# Reading a helical surface: an antibody Fv against FliS

The target is FliS, a flagellar export chaperone from the bacterium *Kistimonas*; the chain used here may be one domain of it. FliS proteins hold newly made flagellin in the cytoplasm and keep it from assembling too early. Every structure and every ranking below was computed, and nothing has been tested in the laboratory.

Target sequence: MAYSMGSQNKPVAEGYGNTLRHRSMAANQGERLVLVYTTLVNQLMQAQGYMERHMWAAKGETVGRCLDIFTCLQSSLDHDRGGSIAGNLDELYRYCMLRLLQASRSNEPAIIAEIVHLVKTLKSAWDEIV

## The site and the starting antibody

The site lies on helices. Greasy and aromatic residues (L89, L92, Y95, L118, L122) sit among polar and charged ones (E52, N88, E91, E114, H117, K120, T121, E128).

The binder is an antibody Fv, with heavy (VH) and light (VL) variable domains numbered sequentially along each chain.

Starting sequence: VH: QVQLQQSDAELVKPGASVKISCKASGYPFTTGVIHWVKQKPEQGLEWIGYIFPLLHITKYNEKFKGKATLTADKSSSTAYMQLNSLTSEDSAVYFCKMPPTPYWGQGTTLTVSS VL: DIVMTQSQKFMSTSLGNRVSVTCKASQNIDNELAWFQQKPGQSPKTLIYSASSRLSGVPDRFTGSGSGTDFTLTINNVQSEDLAEYFCQQDYSHPYTFGGGTKLEIK

Structure prediction before any mutation:
């Protein structure tokens, strides 16, 4: 999914507006991450619902998509520029993936609720991370 | 199982500060988000804020900015809430909780008396 | 701020009856609502998350329903240990807010 809102003045701003472009790029990255977290929350809640309704095939597919999203988030971390925050996010994504696998194996929807709460917290606090 | 043990009741004078603790056990503290809630009989429940120690994030209900300060000590698995410039309006029971667990901390009663 | 309204402050019922506790949000909160039980002299306990999902160990006679702005906690086959106050809370947007509570009495 593209996070672009359509840029109107890119060529004119390039020379002097590097600071404006860096702020704009950071805002676009934040908007993209919020969309990814929103998608992840929706998929986690779908998996929770499928689990509660005993729809095992749909649950398995949806859990798989959630794991792919977490893996993508994890592999997109910039440890060089992100410092300790990137390491802590990596730890959190790893925790969420392990818990999600546990939830799926044991069919415990409350574990998915824990993961949803963590991802919502990330989503709501994104501006404070960057 | 997950348990949240809060510090004992406090009786303090107006203008003082108090620091309430919430010690977690039975889960990895660093991945937990600890919320704080105020309860007064006539005013019900109010969300104060949360601390996410892993990411060094705090979030406050605007009503409590300047009143409450949330901190955590990862090595002792303990979250803290400091309340400043106490008045009688701060007399309440204060709870910590970690969503979505079924249990909250046992509560800490704060009485501010002149 | 999203206002959560529990219009009934007190409800009285008999053992075995069905009772419904309502909670209304001042704006759409999707299904991002939790229900809590607080027995006299005790701390709250989470019963329901995501409007309708029971936590482990919560009896089947507790059911949550609703989405958007109108939510209901239904207690079937009311037992003596259900004497408590019931609160809703939204976690859709900051600040998170609670309903005023509904005290359930058992005759």
């Amino acid at each position: 999914m593209a996070y672009s809102m359509g840029s109107q003045n890119k060529p004119v701003a390039e020379g002097y507006g590097n600071t404006l472009r860096h702020r704009s790029m950071a805002a676009n990255q934040g908007e993209r991450l919020v969309l990814v977290y929103t998608t992840l929350v929706n998929q986690l809640m779908q998996a929770q619902g499928y689990m509660e309704r005993h729809m095992w095939a749909a649950k398995g597919e949806t859990v798989g998509r959630c794991l792919d999203i977490f893996t993508c988030l994890q592999s997109s971390l910039d440890h060089d520029r992100g410092g300790s925050i990137a390491g802590n996010l990596d730890e959190l994504y790893r925790y969420c993936m392990l818990r999600l696998l546990q939830a799926s194996r044991s069919n415990e929807p409350a574990i998915i609720a824990e993961i949803v709460h963590l991802v919502k917290t990330l989503k709501s606090a994104w501006d404070e991370i960057v | 199982q997950v348990q949240l043990q809060q510090s004992d009741a406090e009786l303090v004078k107006p203008g003082a500060s108090v620091k309430i603790s919430c010690k977690a056990s039975g889960y990895p503290f660093t991945t937990g988000v600890i919320h704080w809630v105020k309860q007064k009989p006539e005013q019900g429940l109010e969300w104060i804020g949360y601390i996410f120690p892993l990411l060094h994030i705090t979030k406050y209900n605007e009503k409590f900015k300047g009143k409450a300060t949330l901190t955590a000590d990862k090595s002792s698995s303990t979250a803290y809430m400091q309340l400043n410039s106490l008045t009688s309006e701060d007399s309440a029971v204060y709870f910590c909780k970690m969503p979505p667990t079924p249990y909250w901390g046992q509560g800490t009663t704060l009485t501010v008396s002149s | 701020d999203i206002v959560m309204t529990q219009s009934q402050k007190f409800m009285s019922t008999s053992l075995g009856n069905r009772v419904s506790v309502t909670c209304k949000a001042s704006q759409n909160i999707d299904n991002e609502l939790a229900w809590f039980q607080q027995k006299p002299g005790q701390s709250p306990k989470t019963l329901i998350y995501s409007a309708s999902s029971r936590l482990s160990g919560v009896p089947d006679r507790f059911t949550g329903s609703g989405s958007g702005t109108d939510f209901t906690l239904t207690i079937n086959n009311v037992q003596s240990e259900d004497l408590a106050e019931y609160f809703c809370q939204q976690d859709y947007s900051h600040p998170y807010t609670f309903g005023g509570g509904t005290k359930l009495e058992i005759k």

In the starting model, VH covered most of the site. F52 packed on L92 and T121, L54 and L55 sat near N88, and H35 hydrogen-bonded to H117. On VL, E32 formed a salt bridge with K120, S53 hydrogen-bonded to E52, and Y49 packed on A110 and A113.

## VH residues facing H117 and T121

The first candidate combined VH V33I and P99F. V33, in CDR-H1, packed on H117 and T121, while P99, in CDR-H3, packed on H117. The candidate ranked far lower, so the parent sequence stayed as it was. Neither new residue had a confidently modelled position. Both mutations add bulk, which may have crowded this spot, but the pair cannot be separated.

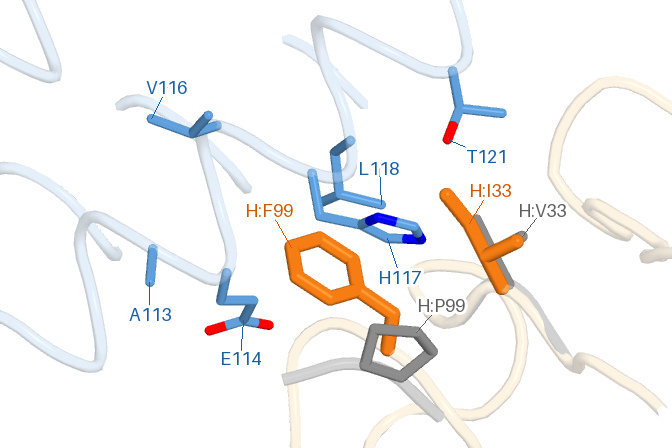
VH V33I and P99F laid onto the earlier pose, with old side chains in gray, new ones in orange and target residues A113, E114, V116, H117, L118 and T121 in blue. Throughout, dashed lines are the polar contacts of just the one model drawn; the text goes by what most predictions agree on, which may be fewer bonds.

The next candidate joined VH V33L to VL L55Q. V33 had the same contacts as before, and L55, in CDR-L2, only grazed A110. This one also ranked far lower, and the parent sequence was kept. The model again gave no reliable placement for either residue, so its contacts cannot explain the drop.

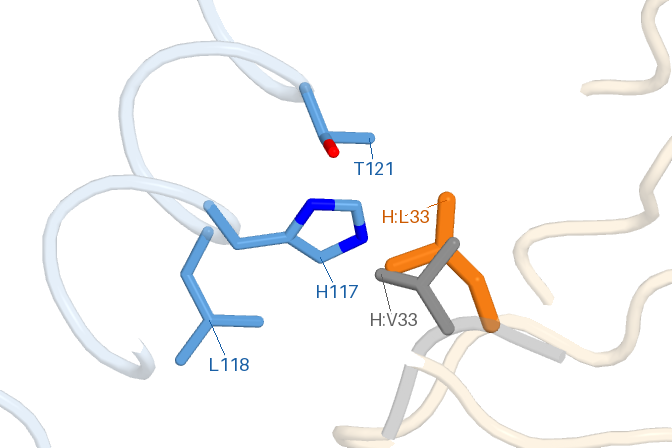
VH V33L beside target residues H117, L118 and T121.

VH V33Q plus H35T came next, exchanging V33 and the CDR-H1 histidine that packed on H117 and hydrogen-bonded to it. The candidate ranked lower and was not carried forward. Q33 made only slight contact with H117 and T121, T35 had no lasting contact with the target, and I57 in CDR-H2 lost its packing on I129. Losing the histidine's interactions with H117 probably contributed.

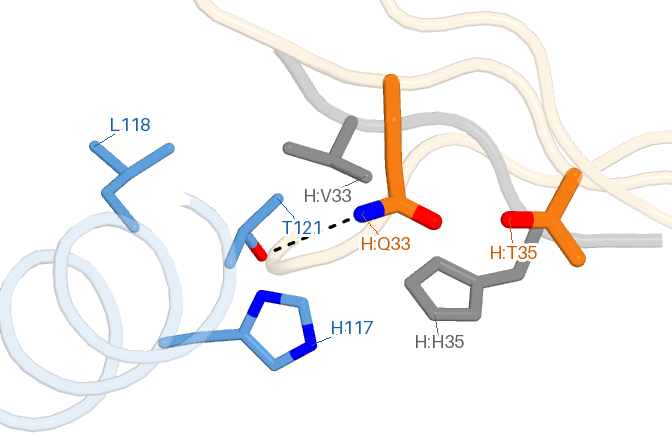
VH V33Q and H35T beside target residues H117, L118 and T121.

## From N88 to Y95, and across to VL

Three mutations followed together: VH L54I, VH P99L and VL Y49D. L54, in CDR-H2, packed on N88 and L92, and its backbone hydrogen-bonded to N88. P99 packed on H117. Y49, a VL framework residue, packed on A110 and A113 and hydrogen-bonded to the backbone of P109 and A110. The candidate ranked far lower, leaving the parent sequence unchanged. I54 kept its predecessor's contacts and added E91, and L99 still packed on H117. D49 hydrogen-bonded to H117 but lost the tyrosine's contacts, and VH I57 again came away from I129. The clearest loss was at position 49, where a small, charged side chain replaced a large aromatic one.

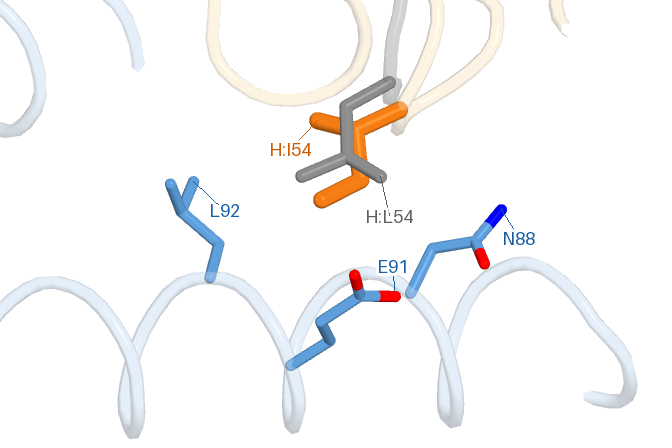
VH L54I beside target residues N88, E91 and L92.

The following candidate carried VH T31V and P100G. T31, in CDR-H1, packed on Y95, and P100, in CDR-H3, packed on A113 and E114. It ranked higher and became the new parent sequence. V31 packed on both L92 and Y95, and neighboring T30 gained a hydrogen bond to E91. G100 only skimmed A110, A113 and E114, and I57 no longer packed on I129. A nonpolar valine plausibly suits L92 better than threonine does, though P100G may have helped too.

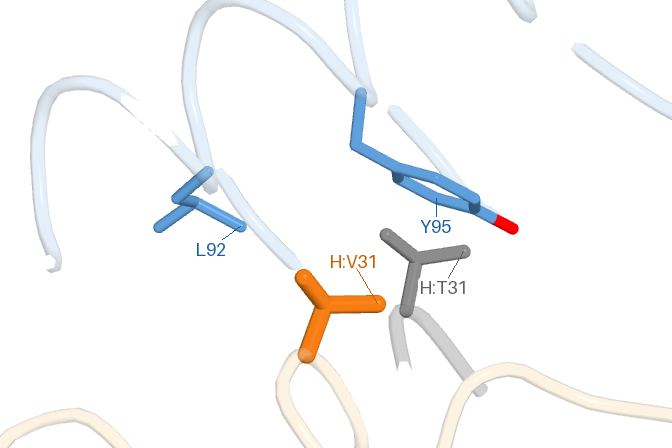
VH T31V beside target residues L92 and Y95.

On this parent, VH V31A and I57L were tried with VL E32Q. V31 packed on L92 and Y95, I57 now packed on P11, and E32, in CDR-L1, held the salt bridge with K120. The candidate ranked lower, so V31, I57 and E32 remained. A31 kept Y95 but not L92, L57 just brushed A125, and Q32 made only light contact with K120. Glutamine has no charge, so the salt bridge was gone, one likely cost among several.

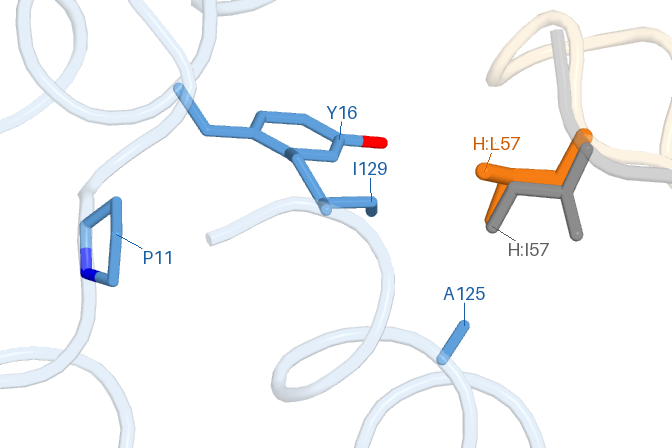
VH I57L beside target residues P11, Y16, A125 and I129.

VH L54N and G100L formed the next pair. L54 packed on N88 and L92, while G100 had only faint contacts. The result ranked lower, and both mutations were dropped. N54 kept the backbone hydrogen bond to N88 but not the packing on L92, as might be expected when a polar side chain replaces a greasy one. L100 packed on A113, and VL Y49 gained packing on A110 and a hydrogen bond to its backbone, yet these gains did not lift the ranking.

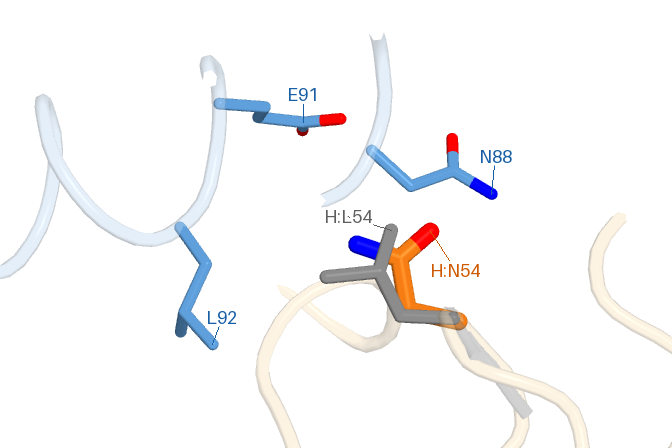
VH L54N beside target residues N88, E91 and L92.

Then came VH Y27S, VH P99D and VL S56D. Y27, in CDR-H1, packed on Y95 and E114 and hydrogen-bonded to E114. P99 packed on H117, and S56 barely met A110. The candidate ranked far lower, and the parent sequence stood. None of the three new residues was confidently placed. Serine is too small to replace the broad contact of a tyrosine ring, which may be part of the reason.

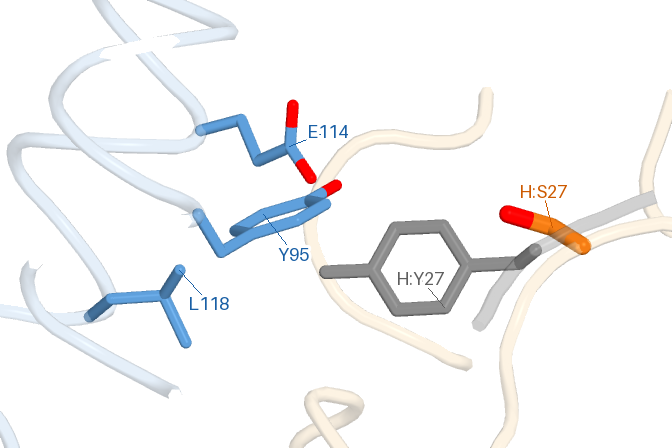
VH Y27S beside target residues Y95, E114 and L118.

## The CDR-H3 tip and its surroundings

VH H56L and G100F were combined next. H56, in CDR-H2, had a marginal contact with I85, and G100 lightly touched A110, A113 and E114. This candidate ranked lower and was set aside. F100 packed on A113, E114 and H117, while L56 scarcely reached V12. The added contacts don't explain the lower ranking, but the whole pose shifted, so a local gain may have come at a cost elsewhere.

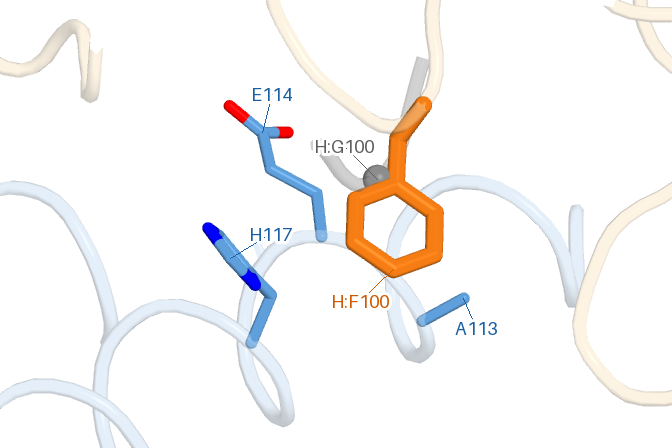
VH G100F beside target residues A113, E114 and H117.

VH V33T and P99V returned to the H117 region. In the current parent, V33 only lightly touched H117, L118 and T121, and P99 packed on H117. The candidate ranked far lower, so V33 and P99 were retained. T33 kept a faint contact with T121 alone. V99 still packed on H117, and VL Y49 now did so as well. These small changes do not account for so large a drop.

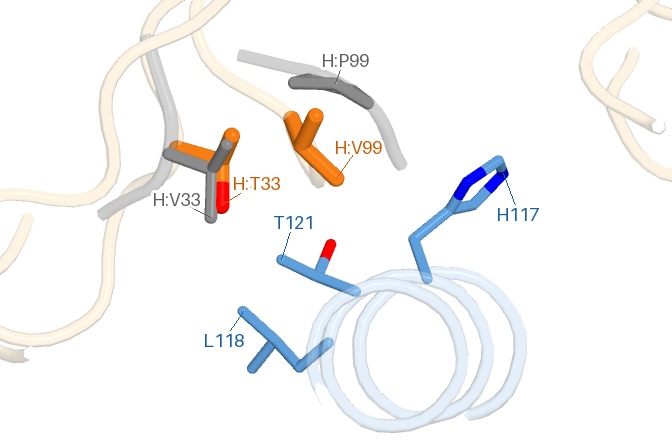
VH V33T and P99V beside target residues H117, L118 and T121.

Another candidate took VH F52D, VH I57F and VL Y49F. F52 packed on L92 and T121, and I57 on P11. Y49 packed on Q48 and A113, with hydrogen bonds to Q48 and to the backbone of A113. It ranked far lower, and the parent sequence was unaltered. No confident placement emerged for the new residues. A charged aspartate is a poor match for greasy L92, a likely problem, though the other two mutations may also have hurt.

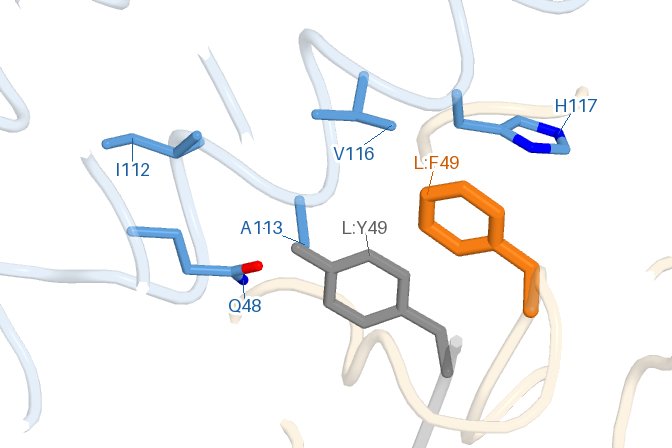
VL Y49F beside target residues Q48, I112, A113, V116 and H117.

VH P28R, V31I and L55T were then tried as a trio. P28 packed on Y95, V31 on L92 and Y95, and L55 on L89. The candidate ranked far lower, and all three original residues stayed. The new side chains had no dependable positions, so the contacts cannot show which mutation mattered.

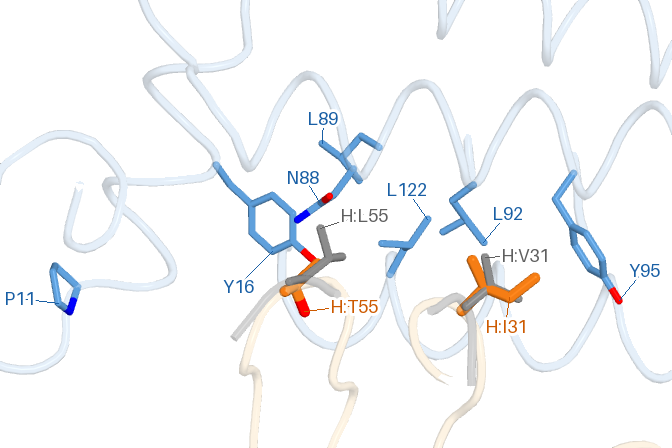
VH V31I and L55T beside target residues P11, Y16, N88, L89, L92, Y95 and L122.

## The patch between L92 and L122

The next candidate joined VH T30S, F52W and P99Y. T30 hydrogen-bonded to E91, F52 packed on L92 and T121, and P99 packed on H117. It ranked higher and became the parent sequence. W52 packed on L92, L118, T121 and L122, S30 kept the bond to E91, and Y99 still packed on H117. On VL, E32 gained M45, S52 gained a hydrogen bond to E52, and L55 packed on A110. VH V31 lost L92. Tryptophan's larger aromatic surface probably helped on this greasy patch, although the three mutations were not tested apart.

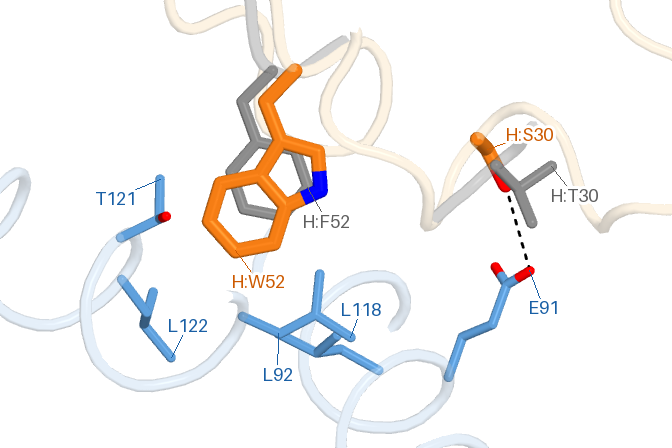
VH T30S and F52W beside target residues E91, L92, L118, T121 and L122.

## The VL edge and the far end of CDR-H2

VL S50G and S52K changed two CDR-L2 serines, which hydrogen-bonded to Q48 and E52 respectively. The pair ranked lower, so both serines stayed. G50 only grazed M45, and K52 had no lasting contact, even though its positive charge could in principle have suited E52. The pose shifted, with gains at VH V33 and L55 and losses at VH Y27, VH H35 and VL E32. The loss of both serine hydrogen bonds offers a simple partial explanation.

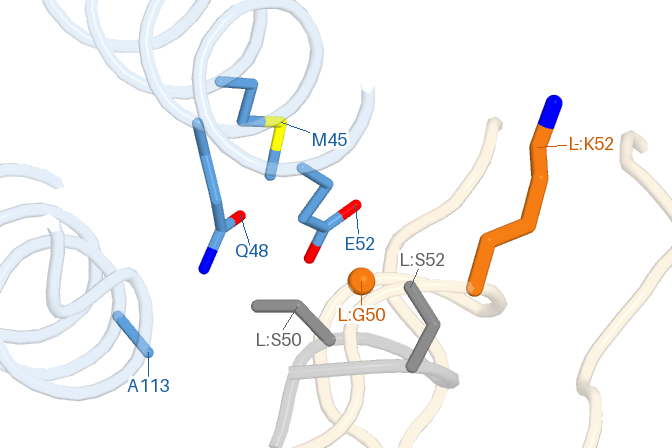
VL S50G and S52K beside target residues M45, Q48, E52 and A113.

VH I57L was then combined with VL L55Y and H94Y. I57 barely touched A125, L55 packed on A110, and H94, in CDR-L3, skimmed S124. The candidate ranked higher and was carried forward. L57 packed on I129, Y55 stayed on A110, and Y94 lightly touched T121 and S124. VH V33 regained T121, VH L55 regained N88, and VL Y49 hydrogen-bonded to the backbone of A110. In exchange, VH K59 lost a salt bridge with E128, and VL E32 lost some packing. Greasy contact between L57 and I129 may have helped, but the credit remains shared.

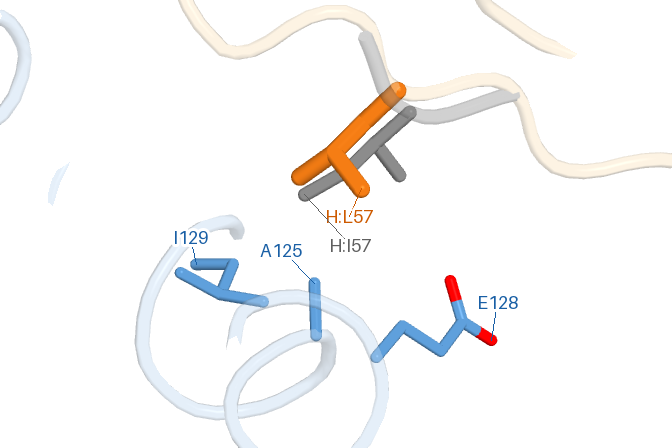
VH I57L beside target residues A125, E128 and I129.

That last candidate was the best overall, ranking far higher than the starting design, with a confidently predicted interface.

Final sequence: VH: QVQLQQSDAELVKPGASVKISCKASGYPFSVGVIHWVKQKPEQGLEWIGYIWPLLHLTKYNEKFKGKATLTADKSSSTAYMQLNSLTSEDSAVYFCKMYGTPYWGQGTTLTVSS VL: DIVMTQSQKFMSTSLGNRVSVTCKASQNIDNELAWFQQKPGQSPKTLIYSASSRYSGVPDRFTGSGSGTDFTLTINNVQSEDLAEYFCQQDYSYPYTFGGGTKLEIK

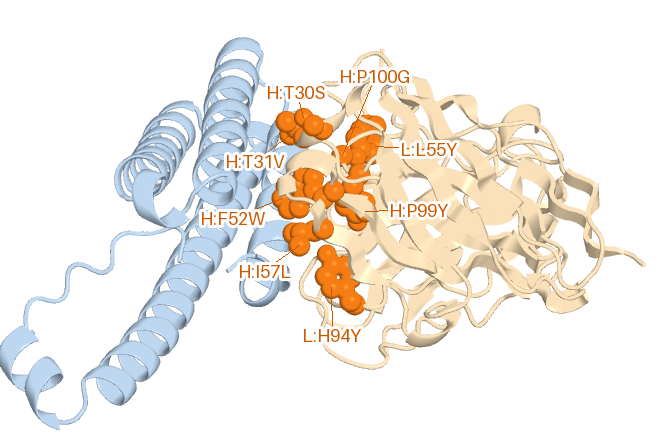
The final complex, with the target in pale blue, the binder in pale orange, and the side chains that differ from the start shown as orange spheres.

## What this target wants from a binder

The predictions favor a broad aromatic or greasy surface from VH against L92, L118, T121 and L122. Position 52 carries much of it: tryptophan appeared in a higher-ranking candidate, aspartate in a far lower one. L54 should stay greasy to cover L92 while its backbone bonds to N88. Even isoleucine there came in a lower-ranking combination, so leucine is the safer choice. Nearby, position 31 favors valine, and Y27 is best left as the tyrosine that meets Y95 and E114.

V33 is best left alone: isoleucine, leucine, glutamine and threonine all came in candidates that ranked lower, always with a partner mutation. At position 99, tyrosine was the only replacement in a higher-ranking candidate, while phenylalanine, leucine, valine and aspartate were not. Glycine at 100 fared better than leucine or phenylalanine, again in mixed company. Leucine at 57 appeared in both a lower- and a higher-ranking candidate, so its value seems to depend on its surroundings.

On VL, the predictions favor keeping E32 for K120, Y49 for the stretch around A110 and A113, and small polar serines at 50 and 52 near Q48 and E52. Things to avoid are a charge facing L92, the loss of Y49's ring or hydroxyl, and extra bulk at the CDR-H3 tip added merely to gain contacts. Since every candidate changed several residues at once, these are leanings to test one mutation at a time.